The target is an acetyltransferase from Campylobacterales.

Target sequence: MKHIFVWVYSKIIIDIIAYTPTIVGDLLRKIYIKILSKSCGDNFVAHTGVQFFYPWRLSIGNNVSISRFTIVNSHSELIIKDNVMIGPNCNIMTANHGFKDISIPINVQLFTSNKLTINEDVWIGNGVVINSGSKEINIAKGIIIASNSVVNKFLDKEYSIYGGVPARFIKYRNNE

Starting binder sequence: MTIEDAIEEFLEELSKTAKTPNGRAEAKEILEKVREARAKAKKSGGPLSPRANLRIVLMFANEFYQIYQ

Co-folded model of the target and the binder:
């Protein structure tokens, strides 16, 4: 009985924070992350439908925006540095279910998770998946990740554009 | 019984009885964080600050859905 009430109340609070629209919701999500995160700099914005899992391991720099319906999972340390823009409908993940033991179902295998660092001046396009569950990922300064890309390893060419499934180097931002 | 006491008791139960191993591990981790915060407040000679209390409640709420499963 008590557990059901706690469950319902907790879910209502989290849904209100995540799904309240407009600047009112943006303020609620900002306050929420300022309270729960490891650190959060100035001018943070998380738009409608952005959800945070394990935010106590999330560090956010200055002037970071996260657009609608993006999931941010910091099961391991997740560092988002200054001037990062994350597009809508992204999955920014630091964990996977373990799956290597074929003698038991996946749903009883523990998470594997690794650090993810998104350096300064990175622009993550719409619908991008970044997942450091299998290995640590570092996304170098000034990278643009094209919409609908899947990032499963470090991206090390500063000020360049990556894209695809899996994401690969395309060109440098200021020329070719 | 304080709300902090109730949260600890509930997390202790979930750390043993949650449906999945990840749920049990998460409950144990959050329980450790709650105990750590309360121990820190006790060293300072007072109750948890309003901000620290709110953080515990929100942290619990954030992960409760998954823990309860």
């Amino acid at each position: 009985m008590k557990h059901i009430f706690v469950w319902v109340y907790s879910k209502i609070i989290i849904d209100i924070i995540a799904y309240t629209p407009t600047i009112v919701g943006d303020l609620l999500r900002k306050i929420y992350i300022k309270i729960l995160s490891k650190s959060c700099g100035d001018n943070f914005v998380a738009h409608t439908g952005v959800q945070f899992f394990y935010p106590w391991r999330l560090s956010i720099g200055n002037n970071v925006s996260i657009s609608r319906f993006t999931i941010v999972n910091s099961h391991s340390e997740l560092i988002i540095k200054d001037n990062v823009m994350i597009g809508p409908n992204c999955n920014i993940m630091t964990a996977n279910h373990g799956f290597k033991d074929i003698s038991i179902p996946i749903n009883v295998q523990l998470f594997t998770s690794n650090k993810l660092t998104i350096n300064e001046d990175v622009w993550i396009g719409n619908g991008v998946v970044i997942n450091s569950g299998s290995k640590e990922i570092n996304i170098a300064k000034g990278i643009i990740i094209a919409s609908n890309s899947v990032v499963n390893k470090f991206l090390d060419k500063e000020y360049s554009i990556y894209g695809g499934v899996p994401a690969r180097f395309i060109k440098y931002r200021n020329n070719e | 019984m304080t709300i902090e006491d109730a949260i600890e008791e509930f997390l202790e139960e979930l750390s043993k009885t949650a449906k999945t191993p990840n749920g049990r591990a998460e409950a144990k981790e959050i329980l450790e964080k709650v105990r750590e915060a309360r121990a820190k407040a006790k060293k300072s000679g007072g109750p948890l600050s309003p901000r620290a209390n709110l953080r515990i409640v929100l942290m619990f709420a954030n992960e409760f859905y998954q823990i309860y499963q």

All structures and binding outcomes here are computed, not measured.

What happens with glutamine in place of the binder's Asn62, a third-helix residue that touches target Pro55 and hydrogen-bonds to target Tyr32 and the Phe52 backbone?

Prediction: The mutant comes out ahead and becomes the running best. Gln62 keeps those contacts and adds target Ile14 and Trp56, while binder Gln66 shifts its hydrogen bond to the backbone of target Tyr54. The longer side chain probably improves packing in this setting.

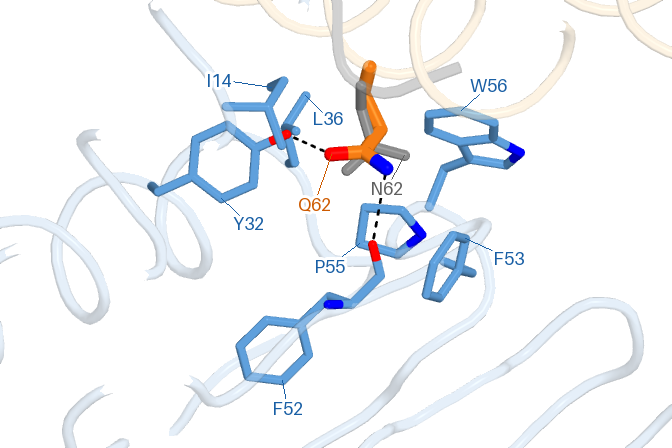
Glutamine (orange) in place of Asn62 (gray), with target residues including Ile14, Tyr32, Phe52 and Trp56 in blue. Only one of the repeated predictions is pictured each time, with dashes for its possible hydrogen bonds; the discussion ignores those that don't recur across predictions.

Binder Gln66 lies against target Phe53 and Tyr54, bonding to the latter's backbone. How does phenylalanine in its place fare?

Prediction: It falls behind, so glutamine stays. Phe66 touches only Phe53, and binder Tyr65 loses contact with target Asp15, although binder Glu26 gains a salt bridge to target Arg57. The ring's inability to hydrogen-bond to Tyr54 is a likely cost.

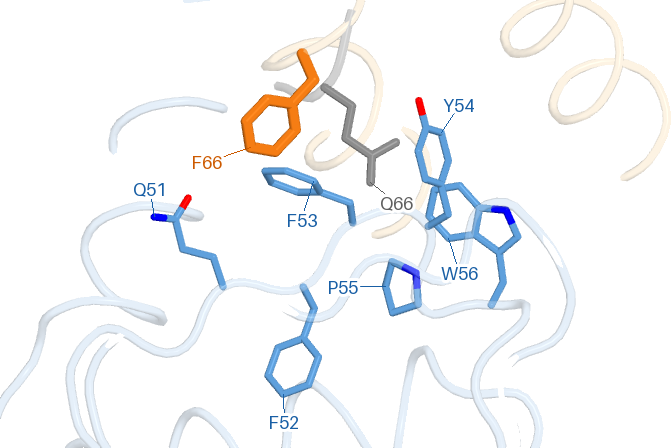
Phenylalanine in place of Gln66, beside target Phe53 and Tyr54.

What follows from leucine in place of Glu26, asparagine in place of Gln62 and tyrosine in place of Phe64? On the target, the glutamate touches Tyr54, the glutamine contacts Ile14, Tyr32, Phe52, Pro55 and Trp56, and the phenylalanine meets Val6 and Trp7.

Prediction: Together they come out ahead, and all are carried forward. Leu26 spans target Tyr54 and Trp56, Asn62 retains the hydrogen bonds at its position, and Tyr64 adds hydrogen bonds to target His3 and contact with Ser10. Binder Glu29 also bonds to Trp56. Leucine may suit the aromatic surface and tyrosine's hydroxyl the polar neighbors, but no single change can be credited, including the return to asparagine.

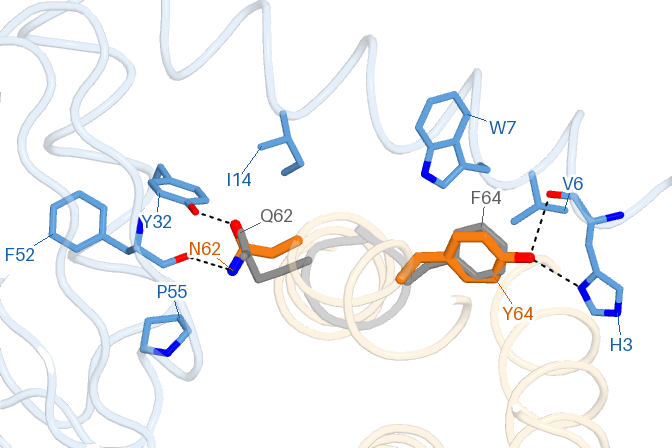
Asparagine in place of Gln62 and tyrosine in place of Phe64, with target His3, Trp7, Tyr32 and Phe52.

Binder Glu29 pairs with target Arg57 and bonds to Trp56, which binder Lys33 also touches. Binder Arg55 rests on target Ile35 and Leu36 and bonds to their backbones. What about arginine in place of both Glu29 and Lys33, with asparagine in place of Arg55?

Prediction: This mutant lands far behind and is dropped. It has no reliably modelled placement, so new contacts cannot be read. Arg29 might repel target Arg57, and Asn55 may be too short to reach the backbone, but the effects cannot be separated.

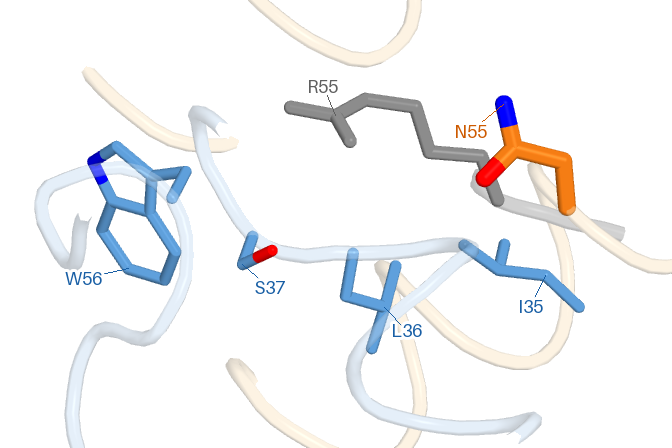
Asparagine in place of Arg55, with target Ile35, Leu36, Ser37 and Trp56.

In the binder's first helix, Phe10 touches target His3 and Val6. What does methionine in its place do?

Prediction: The two designs come out about level, and Phe10 remains. Methionine touches the same residues, suggesting that a flexible nonpolar chain can stand in for the ring.

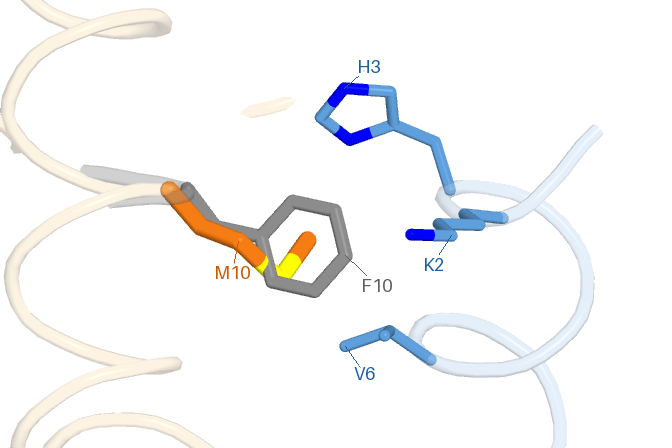
Methionine in place of Phe10, near target Lys2, His3 and Val6.

Binder Glu63 bonds to the backbone of target Tyr54 and leans on Trp56. How does alanine in its place compare?

Prediction: Alanine comes out ahead and joins the running best. It makes no lasting target contact, but binder Asn62 now packs against target Pro55 and Trp56, and binder Leu58 regains target Tyr32. A small residue may let its neighbors settle while avoiding the cost of partly burying a charge.

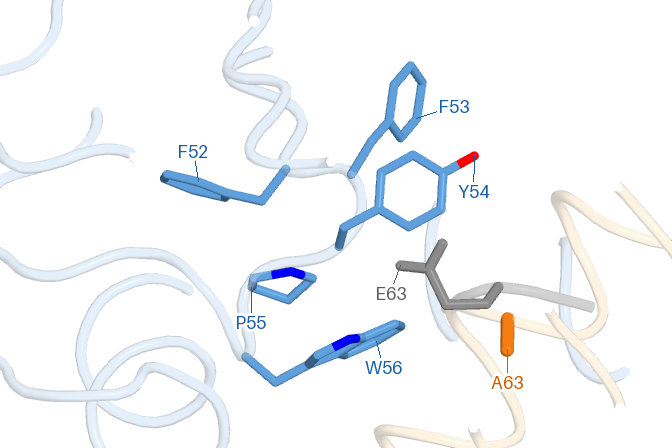
Alanine in place of Glu63, with target Tyr54, Pro55 and Trp56.

What is the effect of tryptophan in place of binder Arg55, which lies along target Ile35 and Leu36 and hydrogen-bonds to both backbones?

Prediction: The mutant comes out behind, and arginine is retained. Trp55 keeps only the contact with Ile35. A rigid ring probably cannot offer hydrogen bonds to backbone carbonyls as arginine's long, flexible side chain does here.

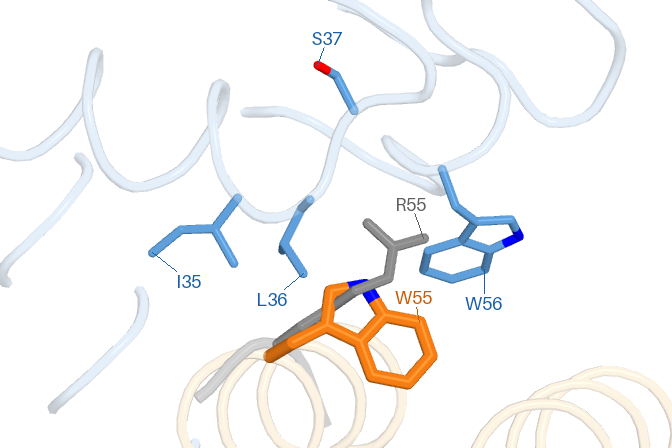
Tryptophan in place of Arg55, beside target Ile35, Leu36 and Ser37.

Binder Met59 sits against target Trp56. Where does phenylalanine in its place leave the design?

Prediction: It ends up far behind, so methionine stays. Phe59 touches target Leu36 as well as Trp56, but binder Arg55 loses its packing and backbone bond with Leu36. The ring may crowd out the arginine, though the contacts alone hardly explain so large a drop.

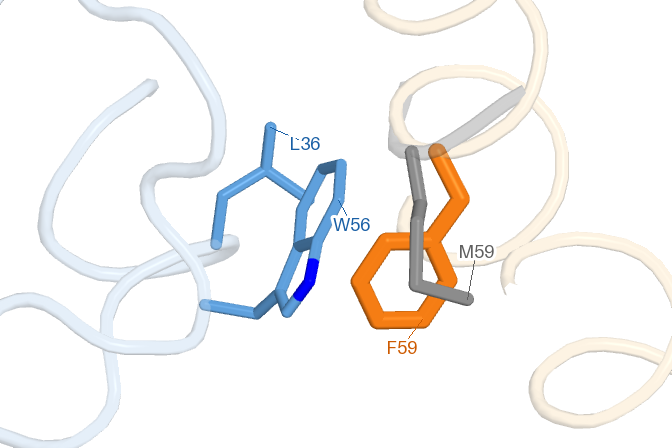
Phenylalanine in place of Met59, with target Leu36 and Trp56.

How does the binder fare with tyrosine in place of Leu14, glutamine in place of Phe60 and phenylalanine in place of Gln66? The leucine has no regular target partner, Phe60 touches target Val6, and Gln66 contacts target Phe53 and bonds to Tyr54.

Prediction: The combination comes out behind and is set aside. Tyr14 gains no partner, Gln60 only grazes target Val6 and Ser10, and Phe66 loses Tyr54. That last change was unfavorable alone in an earlier design and probably contributes, while the share of the others is unknown.

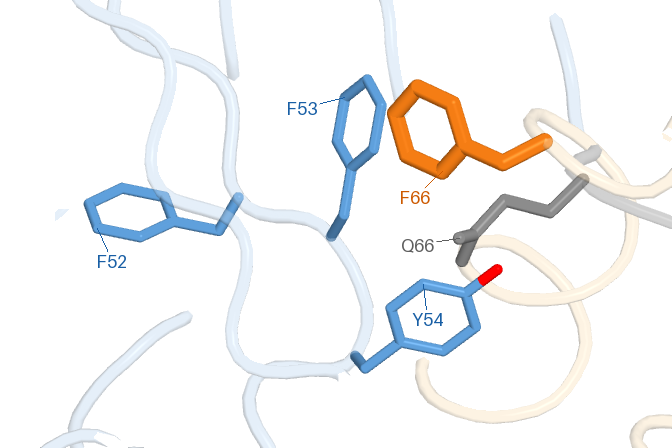
Phenylalanine in place of Gln66, near target Phe52, Phe53 and Tyr54.

In the running best, Phe10 now touches only target His3. What does methionine in its place do in this setting?

Prediction: Again the result is roughly a tie, and the change is not kept. Met10 reaches target Val6 as well as His3, but the extra contact seems to matter little.

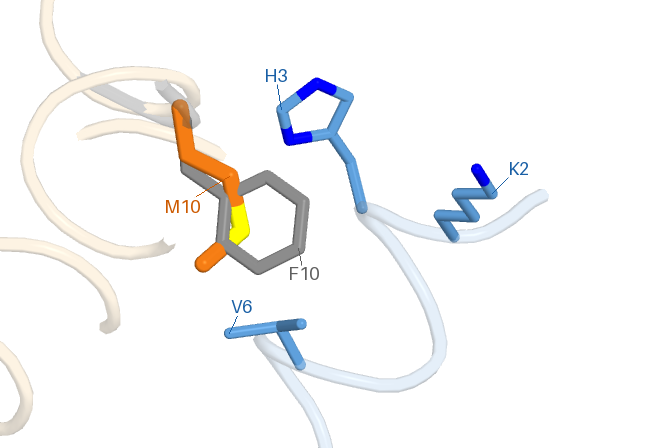
Methionine in place of Phe10, alongside target Lys2, His3 and Val6.

Binder Ala63 has no persistent contact with the target. What comes of leucine in its place?

Prediction: Leucine finishes behind, leaving alanine in position. It finds no steady partner either, and binder Tyr64 loses target Ser10 while binder Arg55 gains a bond to the target's Ser37 backbone. With both glutamate and leucine trailing alanine, small size appears to be what counts.

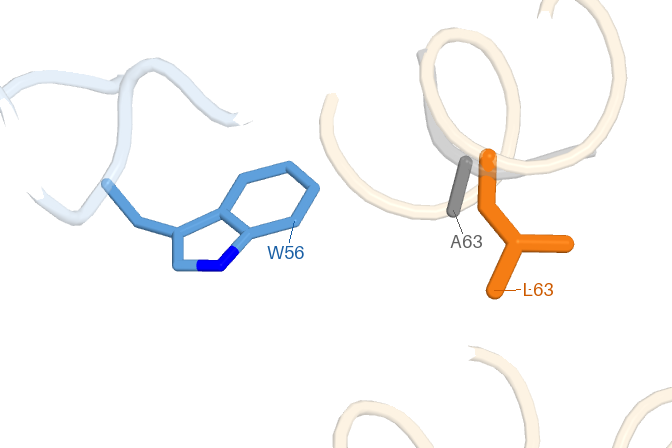
Leucine in place of Ala63, with target Trp56.

What happens with serine in place of binder Glu13, which only brushes target His3?

Prediction: The mutant is about even with the running best, which keeps Glu13. Serine makes no sustained contact, so the faint touch it gives up probably contributes little.

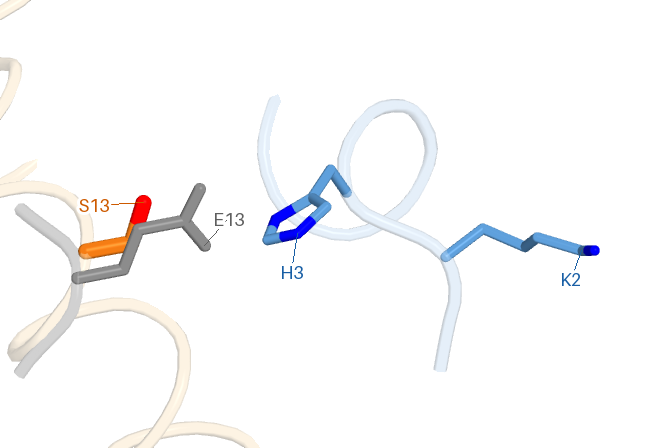
Serine in place of Glu13, with target Lys2 and His3.

Binder Phe10 touches target His3, binder Arg51 bonds to the target's Lys34 backbone, and binder Tyr65 rests on target Lys11 and Ile14. What about aspartate in place of Phe10, glutamate in place of Arg51 and isoleucine in place of Tyr65?

Prediction: The set comes out about level and is not adopted. Asp10 forms a salt bridge with target Lys2, Glu51 loses the backbone bond, and Ile65 keeps tyrosine's partners and adds target Ser10. Binder Gln66 also loses its bond to target Tyr54. Gains and losses may cancel, or each may be small.

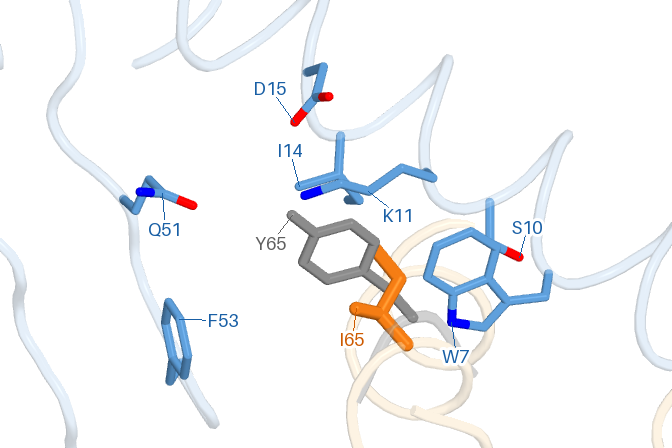
Isoleucine in place of Tyr65, among target Ser10, Lys11, Ile14 and Asp15.

Binder Leu58 nestles against target Tyr32, Ile35 and Leu36. How does lysine in its place compare?

Prediction: Lysine comes out far behind, and leucine stays. No dependable arrangement of the complex emerges. The likely reason is that a charged group would have to shed water to enter this largely nonpolar patch.

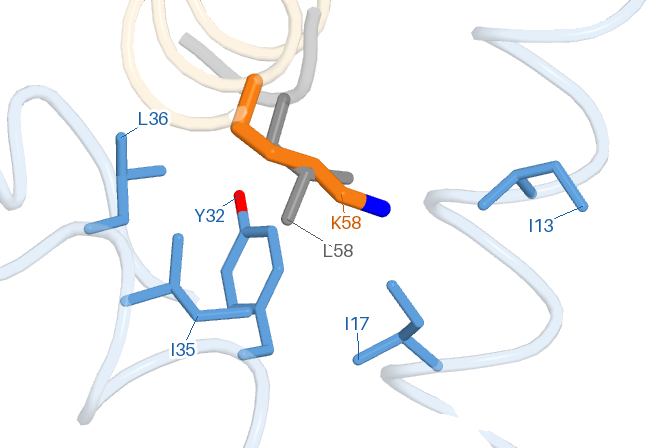
Lysine in place of Leu58, with target Tyr32, Ile35 and Leu36.

What results from lysine in place of binder Phe10, whose ring touches target His3?

Prediction: This mutant moves ahead and becomes the running best. Lys10 lies against target Trp7 instead of His3. Its long chain and positive tip may suit the electron-rich indole ring, which neither methionine nor aspartate reaches from this position.

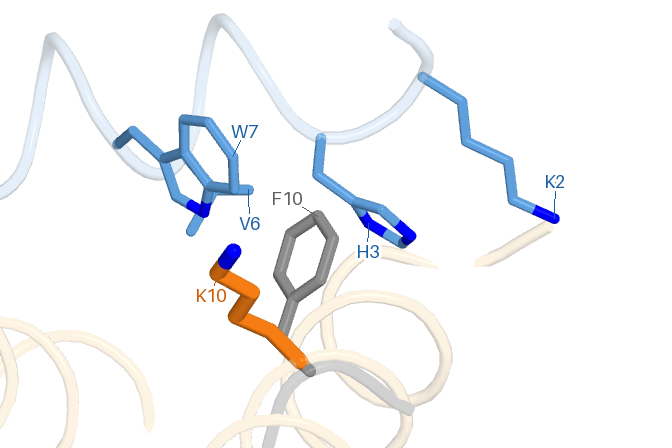
Lysine in place of Phe10, near target Lys2, His3, Val6 and Trp7.

Binder Ala61, within the third helix, fits against target Ser10 and Ile14. What does proline in its place do?

Prediction: It puts the design behind and is not kept. Pro61 holds Ser10 but trades Ile14 for target Ile13. Binder Tyr64 gains target His3 and Val6, yet binder Lys10, Leu26 and Met59 lose target Trp7, Trp56 and Leu36, respectively. Proline lacks the backbone hydrogen that a helix uses for bonding, so it may distort the helix and shift the interface.

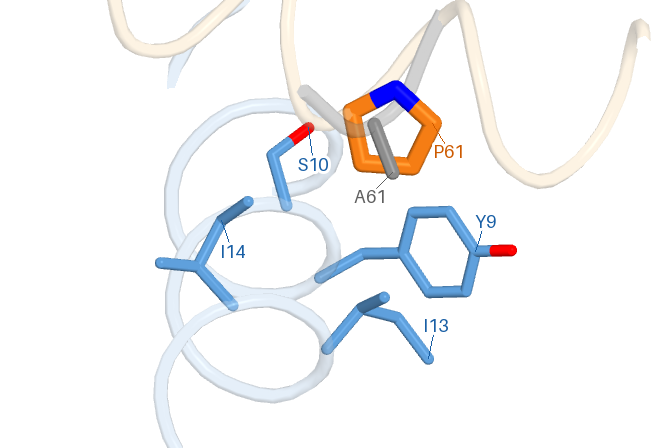
Proline in place of Ala61, with target Ser10, Ile13 and Ile14.

The best design overall carries lysine in place of Phe10, leucine in place of Glu26, alanine in place of Glu63 and tyrosine in place of Phe64. It comes out far ahead of the start in the prediction, with a confidently modelled interface.

Final binder sequence: MTIEDAIEEKLEELSKTAKTPNGRALAKEILEKVREARAKAKKSGGPLSPRANLRIVLMFANAYYQIYQ

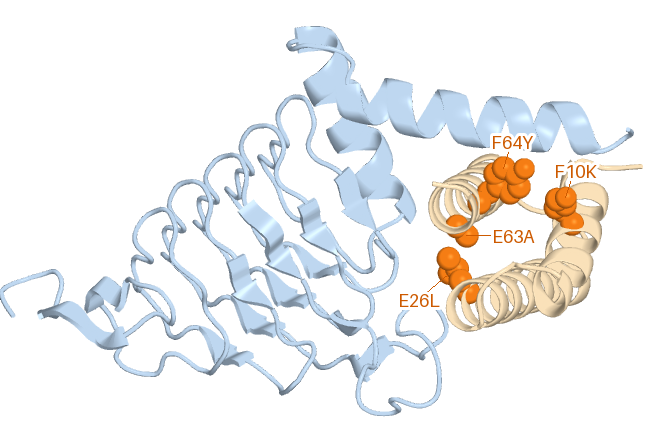
The whole final complex, with the target pale blue, the binder pale orange and side chains that differ from the start as orange spheres.

The predictions favor a binder whose third helix carries much of the interface. It works best with nonpolar Leu58 on target Tyr32, Ile35 and Leu36, flexible Met59 between target Leu36 and Trp56, and small alanines at 61 and 63. Hydrogen-bonding side chains flank this core: Arg55 for the target's Ile35 and Leu36 backbones, an amide at 62 for target Tyr32 and the Phe52 backbone, and Gln66 for target Tyr54.

On the first helix, lysine is the preferred residue at 10, facing target Trp7. On the second, Leu26 covers target Tyr54 and Trp56, Glu29 pairs with target Arg57, and Asn22 bonds to the target's Gln109 and Phe111 backbones, though none of these is tested alone. The predictions argue most strongly against lysine at binder position 58, phenylalanine at 59, and arginines at 29 and 33 combined with asparagine at 55. They also disfavor aromatic rings at 55 and 66, bulk at 63 and proline at 61.